The binder covered a surface of ribosome-binding factor A, from a Gammaproteobacteria bacterium, that ran from a largely polar helix near the N terminus, across exposed strands, to a helix near the C terminus. It was a 66-residue minibinder that laid two helices against this surface. Every structure and binding effect described here was computed, and none was measured.

Target sequence: MPKEYGRNRRVADVIQRELASLIQKYVQDAGSGLITISTIDVSPDLRNARIYVTCMGNQLAKETIINDLNELAGQFRHELAQTSTMRSVPKLDFRFDTALERANHLTSLIDSLHNEKKDGS

Starting binder: DLIERIREELKAIRRFIDGVNEDVRIMREKGIYDDDVRRNFKKMFSRLYKQEKKLEKLLKELEEEQ

In silico complex, binder last:
Amino acid sequence: MPKEYGRNRRVADVIQRELASLIQKYVQDAGSGLITISTIDVSPDLRNARIYVTCMGNQLAKETIINDLNELAGQFRHELAQTSTMRSVPKLDFRFDTALERANHLTSLIDSLHNEKKDGS
Amino acid sequence: DLIERIREELKAIRRFIDGVNEDVRIMREKGIYDDDVRRNFKKMFSRLYKQEKKLEKLLKELEEEQ
């Protein structure tokens, strides 16, 4: 059995593998598009997992998708407990991964400074 | 500071890319990787790599100013 180091990564790996199927089973509807897991951060005490997701091709707002996932978190936790070898499954908290949006905002801001429009003259 | 901000965002984008690559591998193994899924992943990777390159260029330019 792994020691304290690497347990967070091992738990995150198990969660990612199992959640890929569960999300498709319970959420893969016409409006959600592709939901992907980008990163999972497991707390040092292994009691909480923050799951960062993104979506592509969705018609539903990302806030709606996140709310739906979090309403299912308990069910996902129960399913993980039945199918995994983990002694205990962390509580799941889904968040949208904002890294792409933040990068786009930052690079666009810098681009606009380089391409700053001249005065209306 | 702007250099630090760009470093953190670049790190976050790279983590994002790594996680999505793992998700593709899992979906292939589980047989849930059809043409529509593949196309959406290609779009996502295109956007991620574009931002990675922009951030790398900005970081290089700013570090040369130091």

Each mutant was made from, and compared with, the working design, meaning the best binder up to that point.

The first substitution, p.Val37Asp, was expected to weaken the complex greatly. Val37, on the binder's second helix, had only grazed target Leu34, yet with aspartate there the binder could not be placed reliably on the target. A charge may be costly in this nonpolar setting, though so light a contact hardly explains so large a loss.

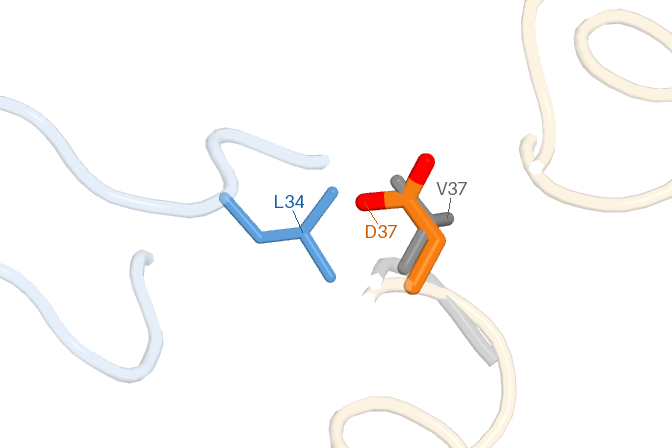
The p.Val37Asp mutant laid onto the earlier design's pose near target Leu34, with the old side chain gray, the new one orange and the target's residues blue. The close-ups each come from a single predicted structure, whose polar contacts are dashed; the text follows the consensus of the predictions, so the two can differ.

As long as p.Glu22Lys was included, the binder was predicted to outbind the working design. On the first helix, Glu22 had rested against target Gln16. Lysine kept that contact and formed a salt bridge with target Asp13. Reversing a charge can both remove repulsion and add attraction, and either could have helped here. Lys22 was carried forward.

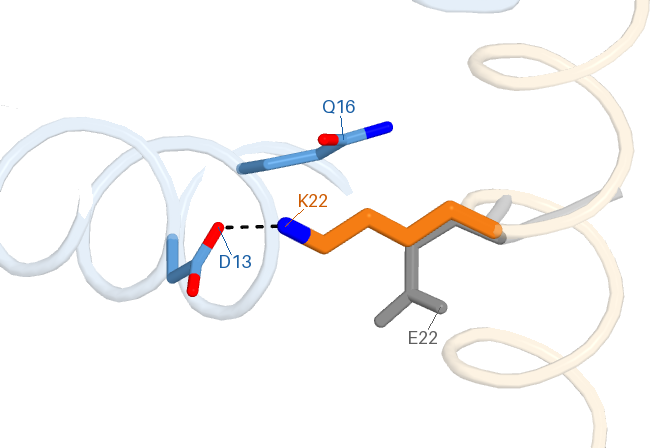
Substitution p.Glu22Lys beside target Asp13 and Gln16.

In the model, p.Asn40Asp likely left complex formation unaffected. At this second-helix position, both side chains lay against target Leu34 and Met56. Elsewhere, binder Met27 lost target Leu34, and binder Lys30 came near the like-charged target Arg17, with no evident net cost. Asn40 stayed.

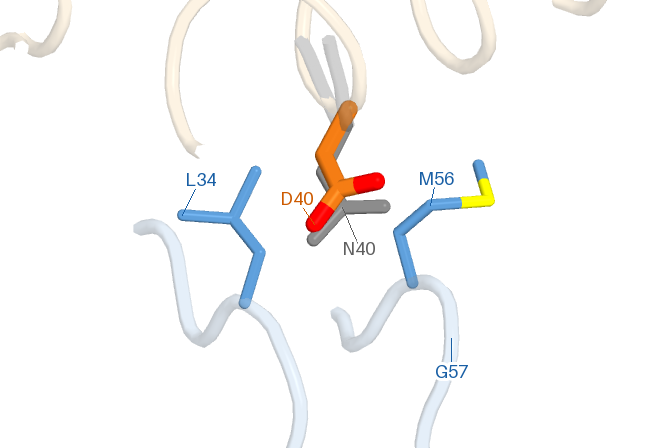
Substitution p.Asn40Asp with target Leu34, Met56 and Gly57.

The p.Met44Asn substitution sharply weakened predicted binding. From the second helix, Met44 had spread over target Thr36, Thr54 and Met56, whereas the mutant yielded no dependable bound arrangement. Asparagine is shorter and polar, and probably could not cover the strands as a long, flexible, nonpolar side chain did.

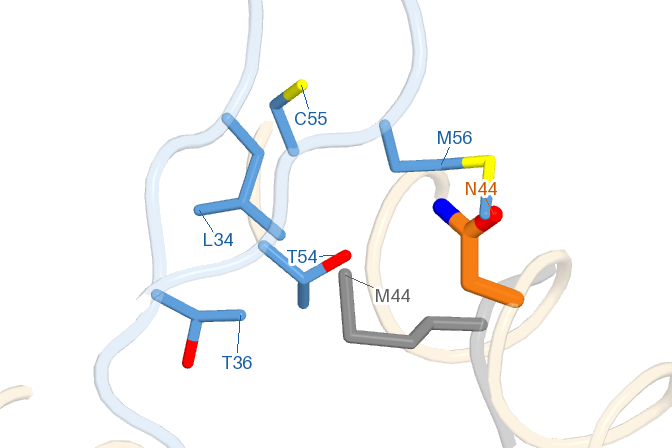
The p.Met44Asn mutant laid onto the earlier design's pose, with target Thr36, Thr54 and Met56.

Bearing p.Leu48Glu, the binder was predicted to bind far less strongly. Glutamate still met target Leu100 from the second helix, as leucine had, but the first helix suffered: binder Ile13 lost target Ala99 and Ala103, and binder Gly19 lost its backbone hydrogen bond to target Gln16. A carboxylate pressed against leucine gives up water for little return, which may have unsettled the whole fit.

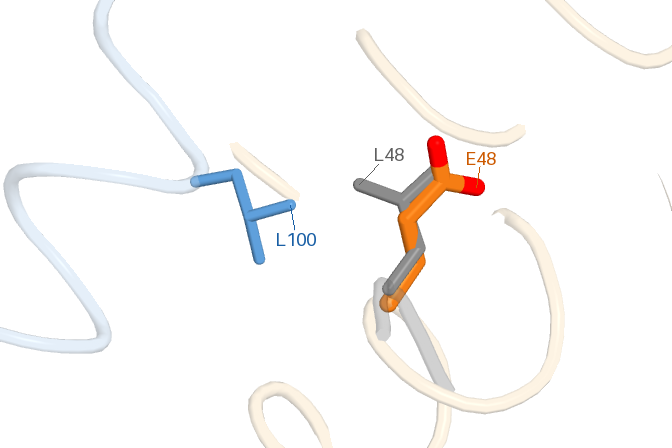
Substitution p.Leu48Glu next to target Leu100.

Computationally, the binder carrying p.Asp23Trp bound comparably to the working design. Asp23, on the first helix, had hydrogen-bonded to target Thr36 and the backbone of Ile37. Tryptophan replaced these bonds with packing across target Gln16, Ala20, Thr36 and Ile37. Other contacts came and went, including the loss of binder Met44's hold on target Thr36. Gains and losses apparently cancelled, and the substitution was not adopted.

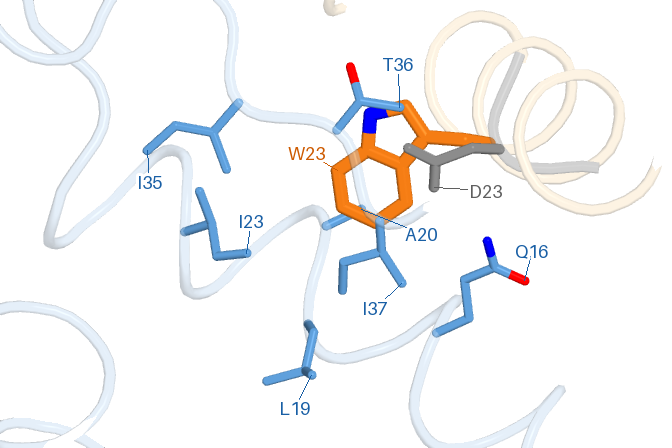
Substitution p.Asp23Trp among target Gln16, Ala20, Thr36 and Ile37.

The p.Ile13Val substitution was expected to weaken the complex. Ile13, on the first helix, had nestled against target Ala99, Leu100 and Ala103, while valine only brushed the alanines. Their small side chains leave room on the target helix, and valine, one carbon smaller than isoleucine, seemingly failed to fill it.

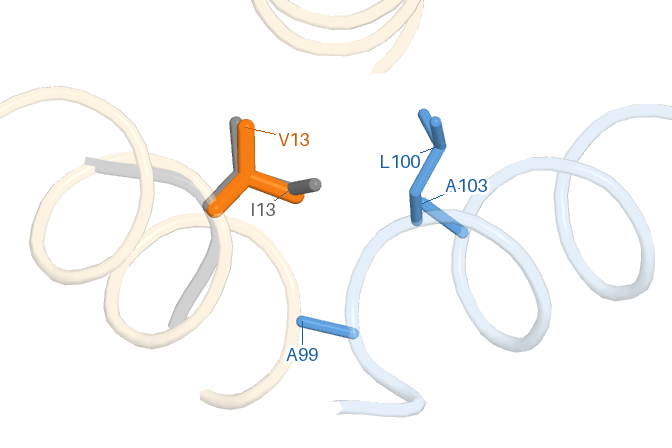
Substitution p.Ile13Val facing target Ala99, Leu100 and Ala103.

With p.Gly19Arg included, the binder was predicted to fall far short of the working design. The backbone of Gly19 had hydrogen-bonded to target Gln16, and with arginine no trustworthy complex emerged. Having no side chain, glycine probably let the first helix approach the target more closely than bulky arginine would allow.

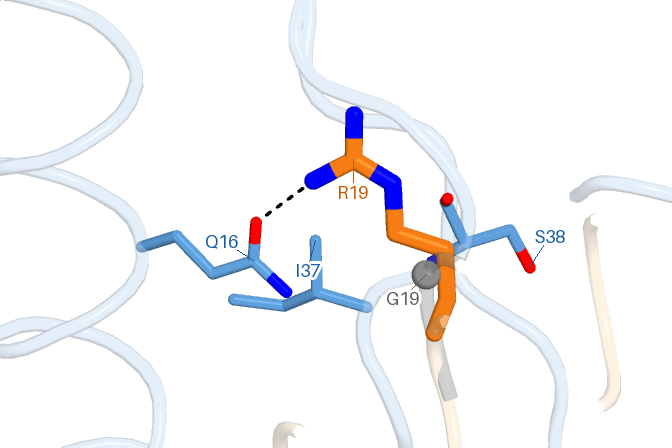
Substitution p.Gly19Arg with target Gln16, Ile37 and Ser38.

By prediction, p.Phe16Tyr likely disfavored complex formation. On the first helix, tyrosine retained phenylalanine's contacts with target Ser38, Thr54 and Asp97 and added a hydrogen bond to Thr54. However, binder Val20 lost target Ser38, binder Asp23 its hydrogen bond to target Thr36, and binder Met27 its contact with target Leu34. Making room for the hydroxyl may have cost more than the new bond repaid.

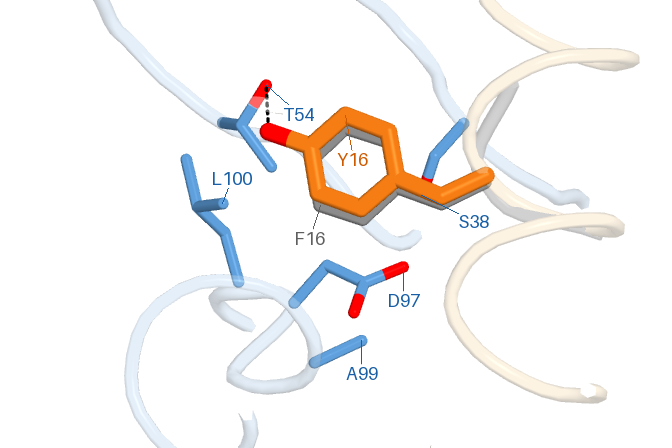
Substitution p.Phe16Tyr over target Ser38, Thr54 and Asp97.

The p.Gln51Ala substitution strengthened modelled binding. Gln51, on the second helix, had lain against target Leu100, Ala103 and Asn104, with hydrogen bonds to Asn104 and Thr107. Alanine scarcely reached this patch, but binder Leu55 now met target Ala103. The smaller residue, which also favors helices, perhaps let the two surfaces settle together better. Ala51 joined Lys22 in the working design.

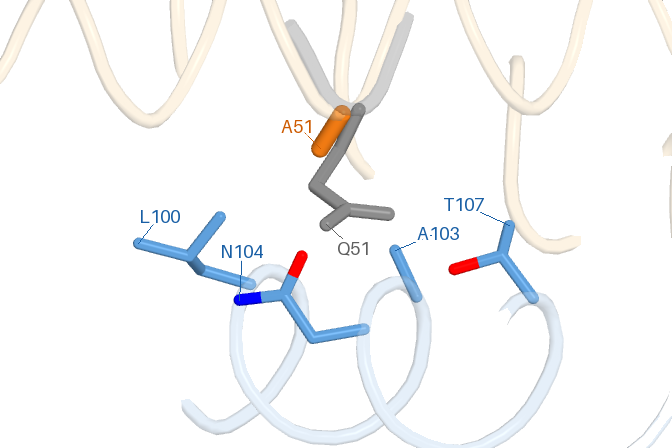
Substitution p.Gln51Ala opposite target Leu100, Ala103, Asn104 and Thr107.

Bearing p.Glu9Asp, the binder bound much less strongly in the computation. Aspartate preserved the salt bridge from the first helix to target Arg102 but gave up glutamate's packing against Arg102 and Leu106. Farther along, binder Arg15 lost its salt bridge to target Asp41, and binder Val20 and Met27 also lost contacts. With the charge unchanged, the result suggested that side-chain length mattered.

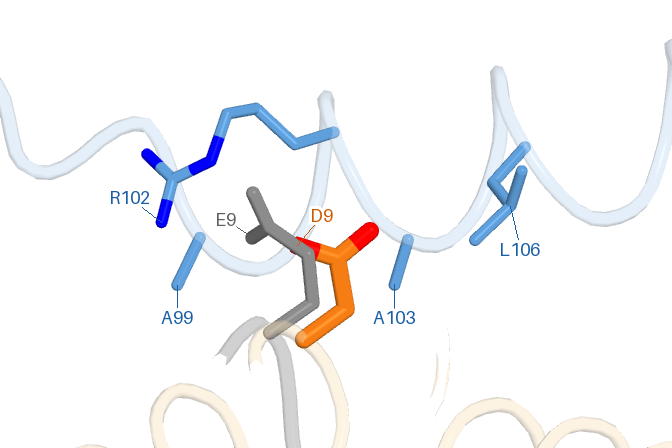
Substitution p.Glu9Asp near target Arg102 and Leu106.

Computationally, the p.Lys22Arg mutant bound about as well as the working design. Arginine stayed against target Gln16 without lysine's salt bridge to Asp13, while binder Ile32, in the loop, gained target Ala20. This hinted that the bridge itself was dispensable. Lys22 was retained.

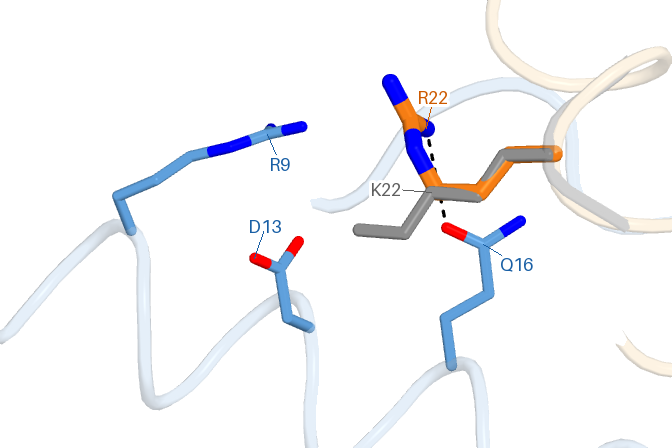
Substitution p.Lys22Arg with target Arg9, Asp13 and Gln16.

The p.Asn40Leu substitution was expected to leave the complex essentially unchanged. Leucine touched target Leu34 and Met56 just as asparagine had. Although these partners are hydrophobic, an amide, an acid and a hydrocarbon had now served about equally, so the position appeared to contribute little. Asn40 again remained.

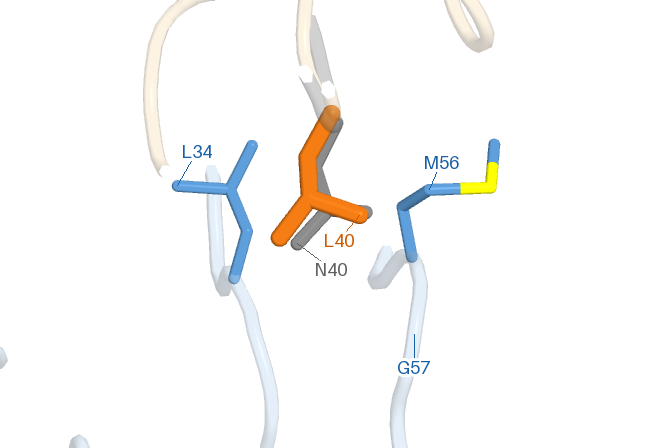
Substitution p.Asn40Leu beside target Leu34, Met56 and Gly57.

As long as it carried p.Asp23Met, the binder was expected to outbind the working design. Methionine exchanged the hydrogen bonds to target Thr36 and Ile37 for packing against Gln16, Ala20 and Ile37. Binder Lys30 traded packing against target Ser21 for a hydrogen bond to it, and binder Met44 gained target Leu34, although binder Leu2 and Met27 lost contacts. Flexible methionine plausibly fitted between the target's helix and strand more easily than rigid tryptophan, while avoiding the cost of burying a charge. Met23 was carried forward.

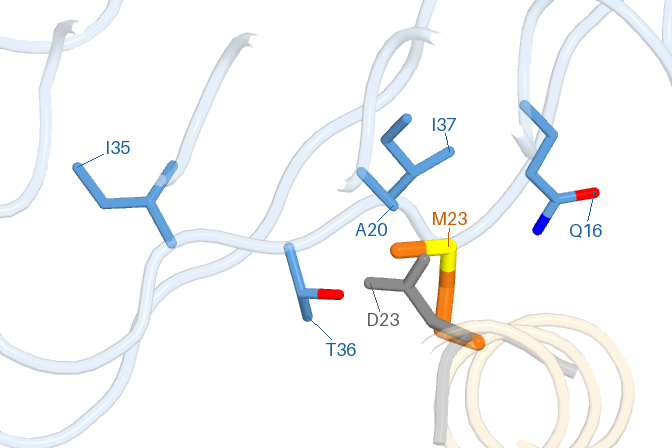
Substitution p.Asp23Met among target Gln16, Ala20, Thr36 and Ile37.

In the model, p.Phe16Trp likely disfavored complex formation. The larger ring kept target Ser38, Thr54 and Asp97 and extended to Ala99 and Leu100. Meanwhile binder Val20, Met44 and Leu48 parted from target Ser38, Leu34 and Leu100, respectively. Together with the tyrosine result, this suggested a space sized for phenylalanine, where extra bulk came at the neighbors' expense.

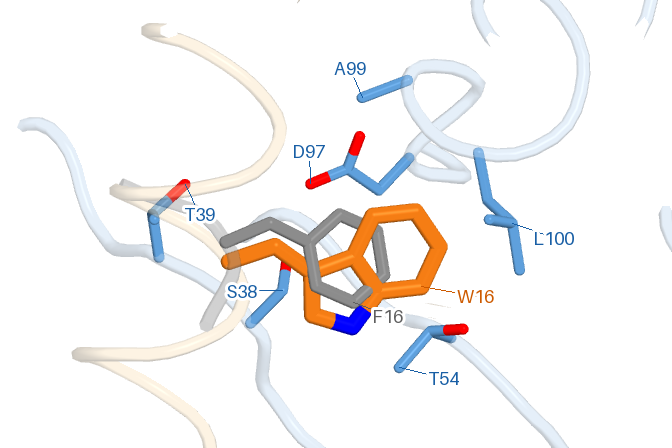
Substitution p.Phe16Trp over target Ser38, Thr54, Asp97, Ala99 and Leu100.

The p.Phe41Ala substitution left predicted binding about the same. Phe41, on the second helix, had covered target Leu34 and Thr36, whereas alanine merely skimmed Leu34, and binder Asn40 and Met44 lost some contact too. Binder Asp36 newly met target Gly31 and hydrogen-bonded to the backbone of Gly33, which may have compensated. The working design kept Phe41.

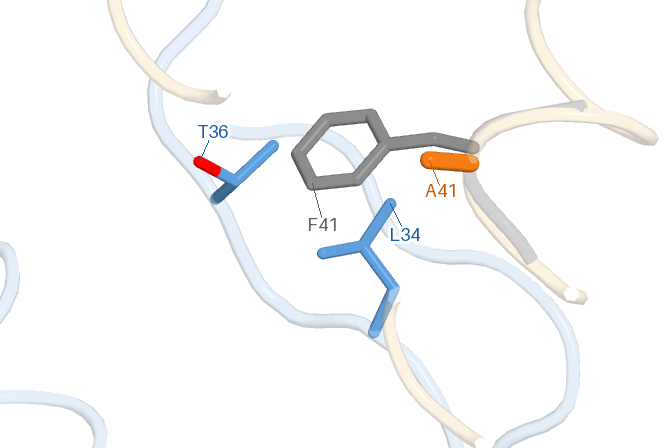
Substitution p.Phe41Ala next to target Leu34 and Thr36.

Bearing p.Lys22Gln, the binder was predicted to bind with much the same strength. In this working design, Lys22 made only glancing contact with target Asp13 and Gln16, and glutamine settled against Gln16. Since a neutral residue matched lysine, the earlier gain probably came mostly from removing glutamate's negative charge near target Asp13. Lys22 stayed.

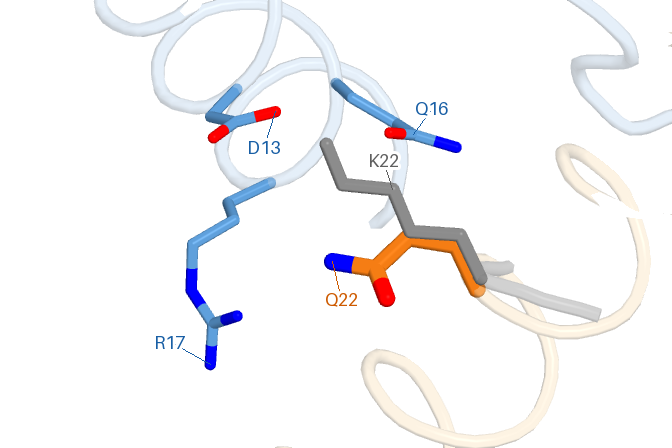
Substitution p.Lys22Gln with target Asp13, Gln16 and Arg17.

Computationally, the binder carrying p.Ile6Tyr bound on a par with the working design. Early in the first helix, Ile6 had just reached target Leu106 and Ile110. Tyrosine engaged both more fully, while binder Met44 lost target Leu34. Extra packing at this end brought no apparent net benefit, and Ile6 was kept.

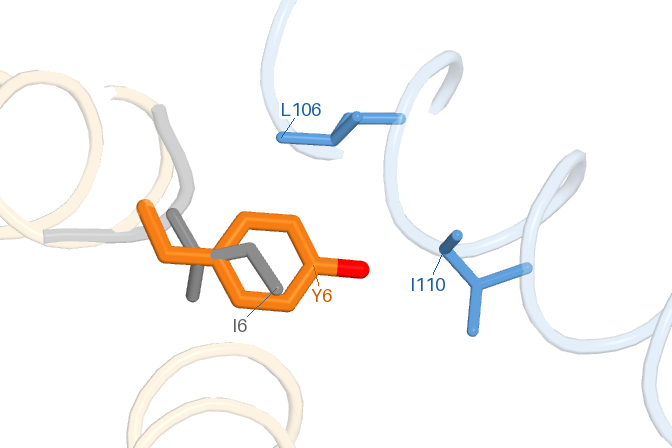
Substitution p.Ile6Tyr facing target Leu106 and Ile110.

The p.Lys54Glu substitution was expected to leave the complex about as stable as before. Both side chains leaned on target Thr107 from the second helix, and binder Leu2 regained target Ile110. The contact with threonine presumably depended little on charge. The substitution was not taken up.

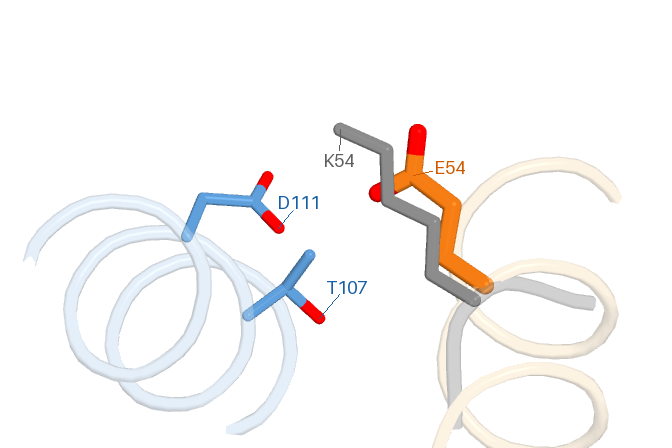
Substitution p.Lys54Glu near target Thr107 and Asp111.

The best design overall carried p.Glu22Lys + p.Asp23Met + p.Gln51Ala. It was predicted to bind far better than the starting binder, and its interface was modelled with confidence.

Final binder: DLIERIREELKAIRRFIDGVNKMVRIMREKGIYDDDVRRNFKKMFSRLYKAEKKLEKLLKELEEEQ

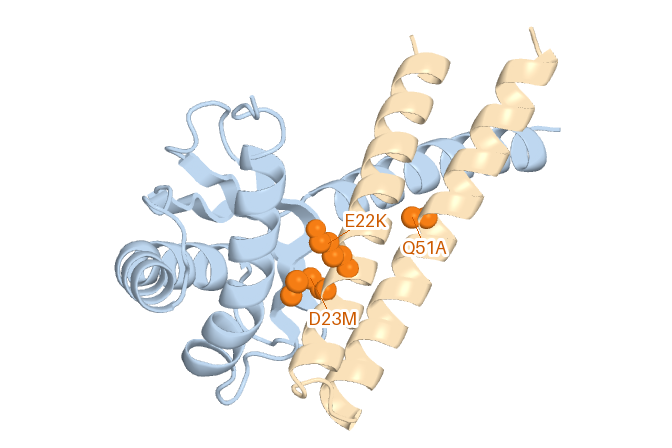
The whole final complex, with the target pale blue, the binder pale orange and the side chains of p.Glu22Lys + p.Asp23Met + p.Gln51Ala as orange spheres.

Against this target, the predictions favored a closely fitted, mostly nonpolar interface. On the binder, it rested on a long hydrophobic Met44 over the target's strands, an unadorned phenyl ring at position 16, and Ile13 and Leu48 around target Leu100. Binder Glu9 supplied both the charge to pair with target Arg102 and the length to lie against it. Small residues were favored at binder positions 19 and 51, a flexible nonpolar chain at 23, and a positive or neutral polar one at 22, near target Asp13. Binder positions 6, 40, 41 and 54 tolerated the changes tried without gaining from them.

The predictions argued against an acid at binder position 22, 37 or 48, a short polar residue at 44, shortening at 9 or 13, and added bulk at 16 or 19. A hydrogen bond or a wider footprint at a single position was a poor guide, and the favored side chains tended to be those that also let the rest of the binder sit well on the target.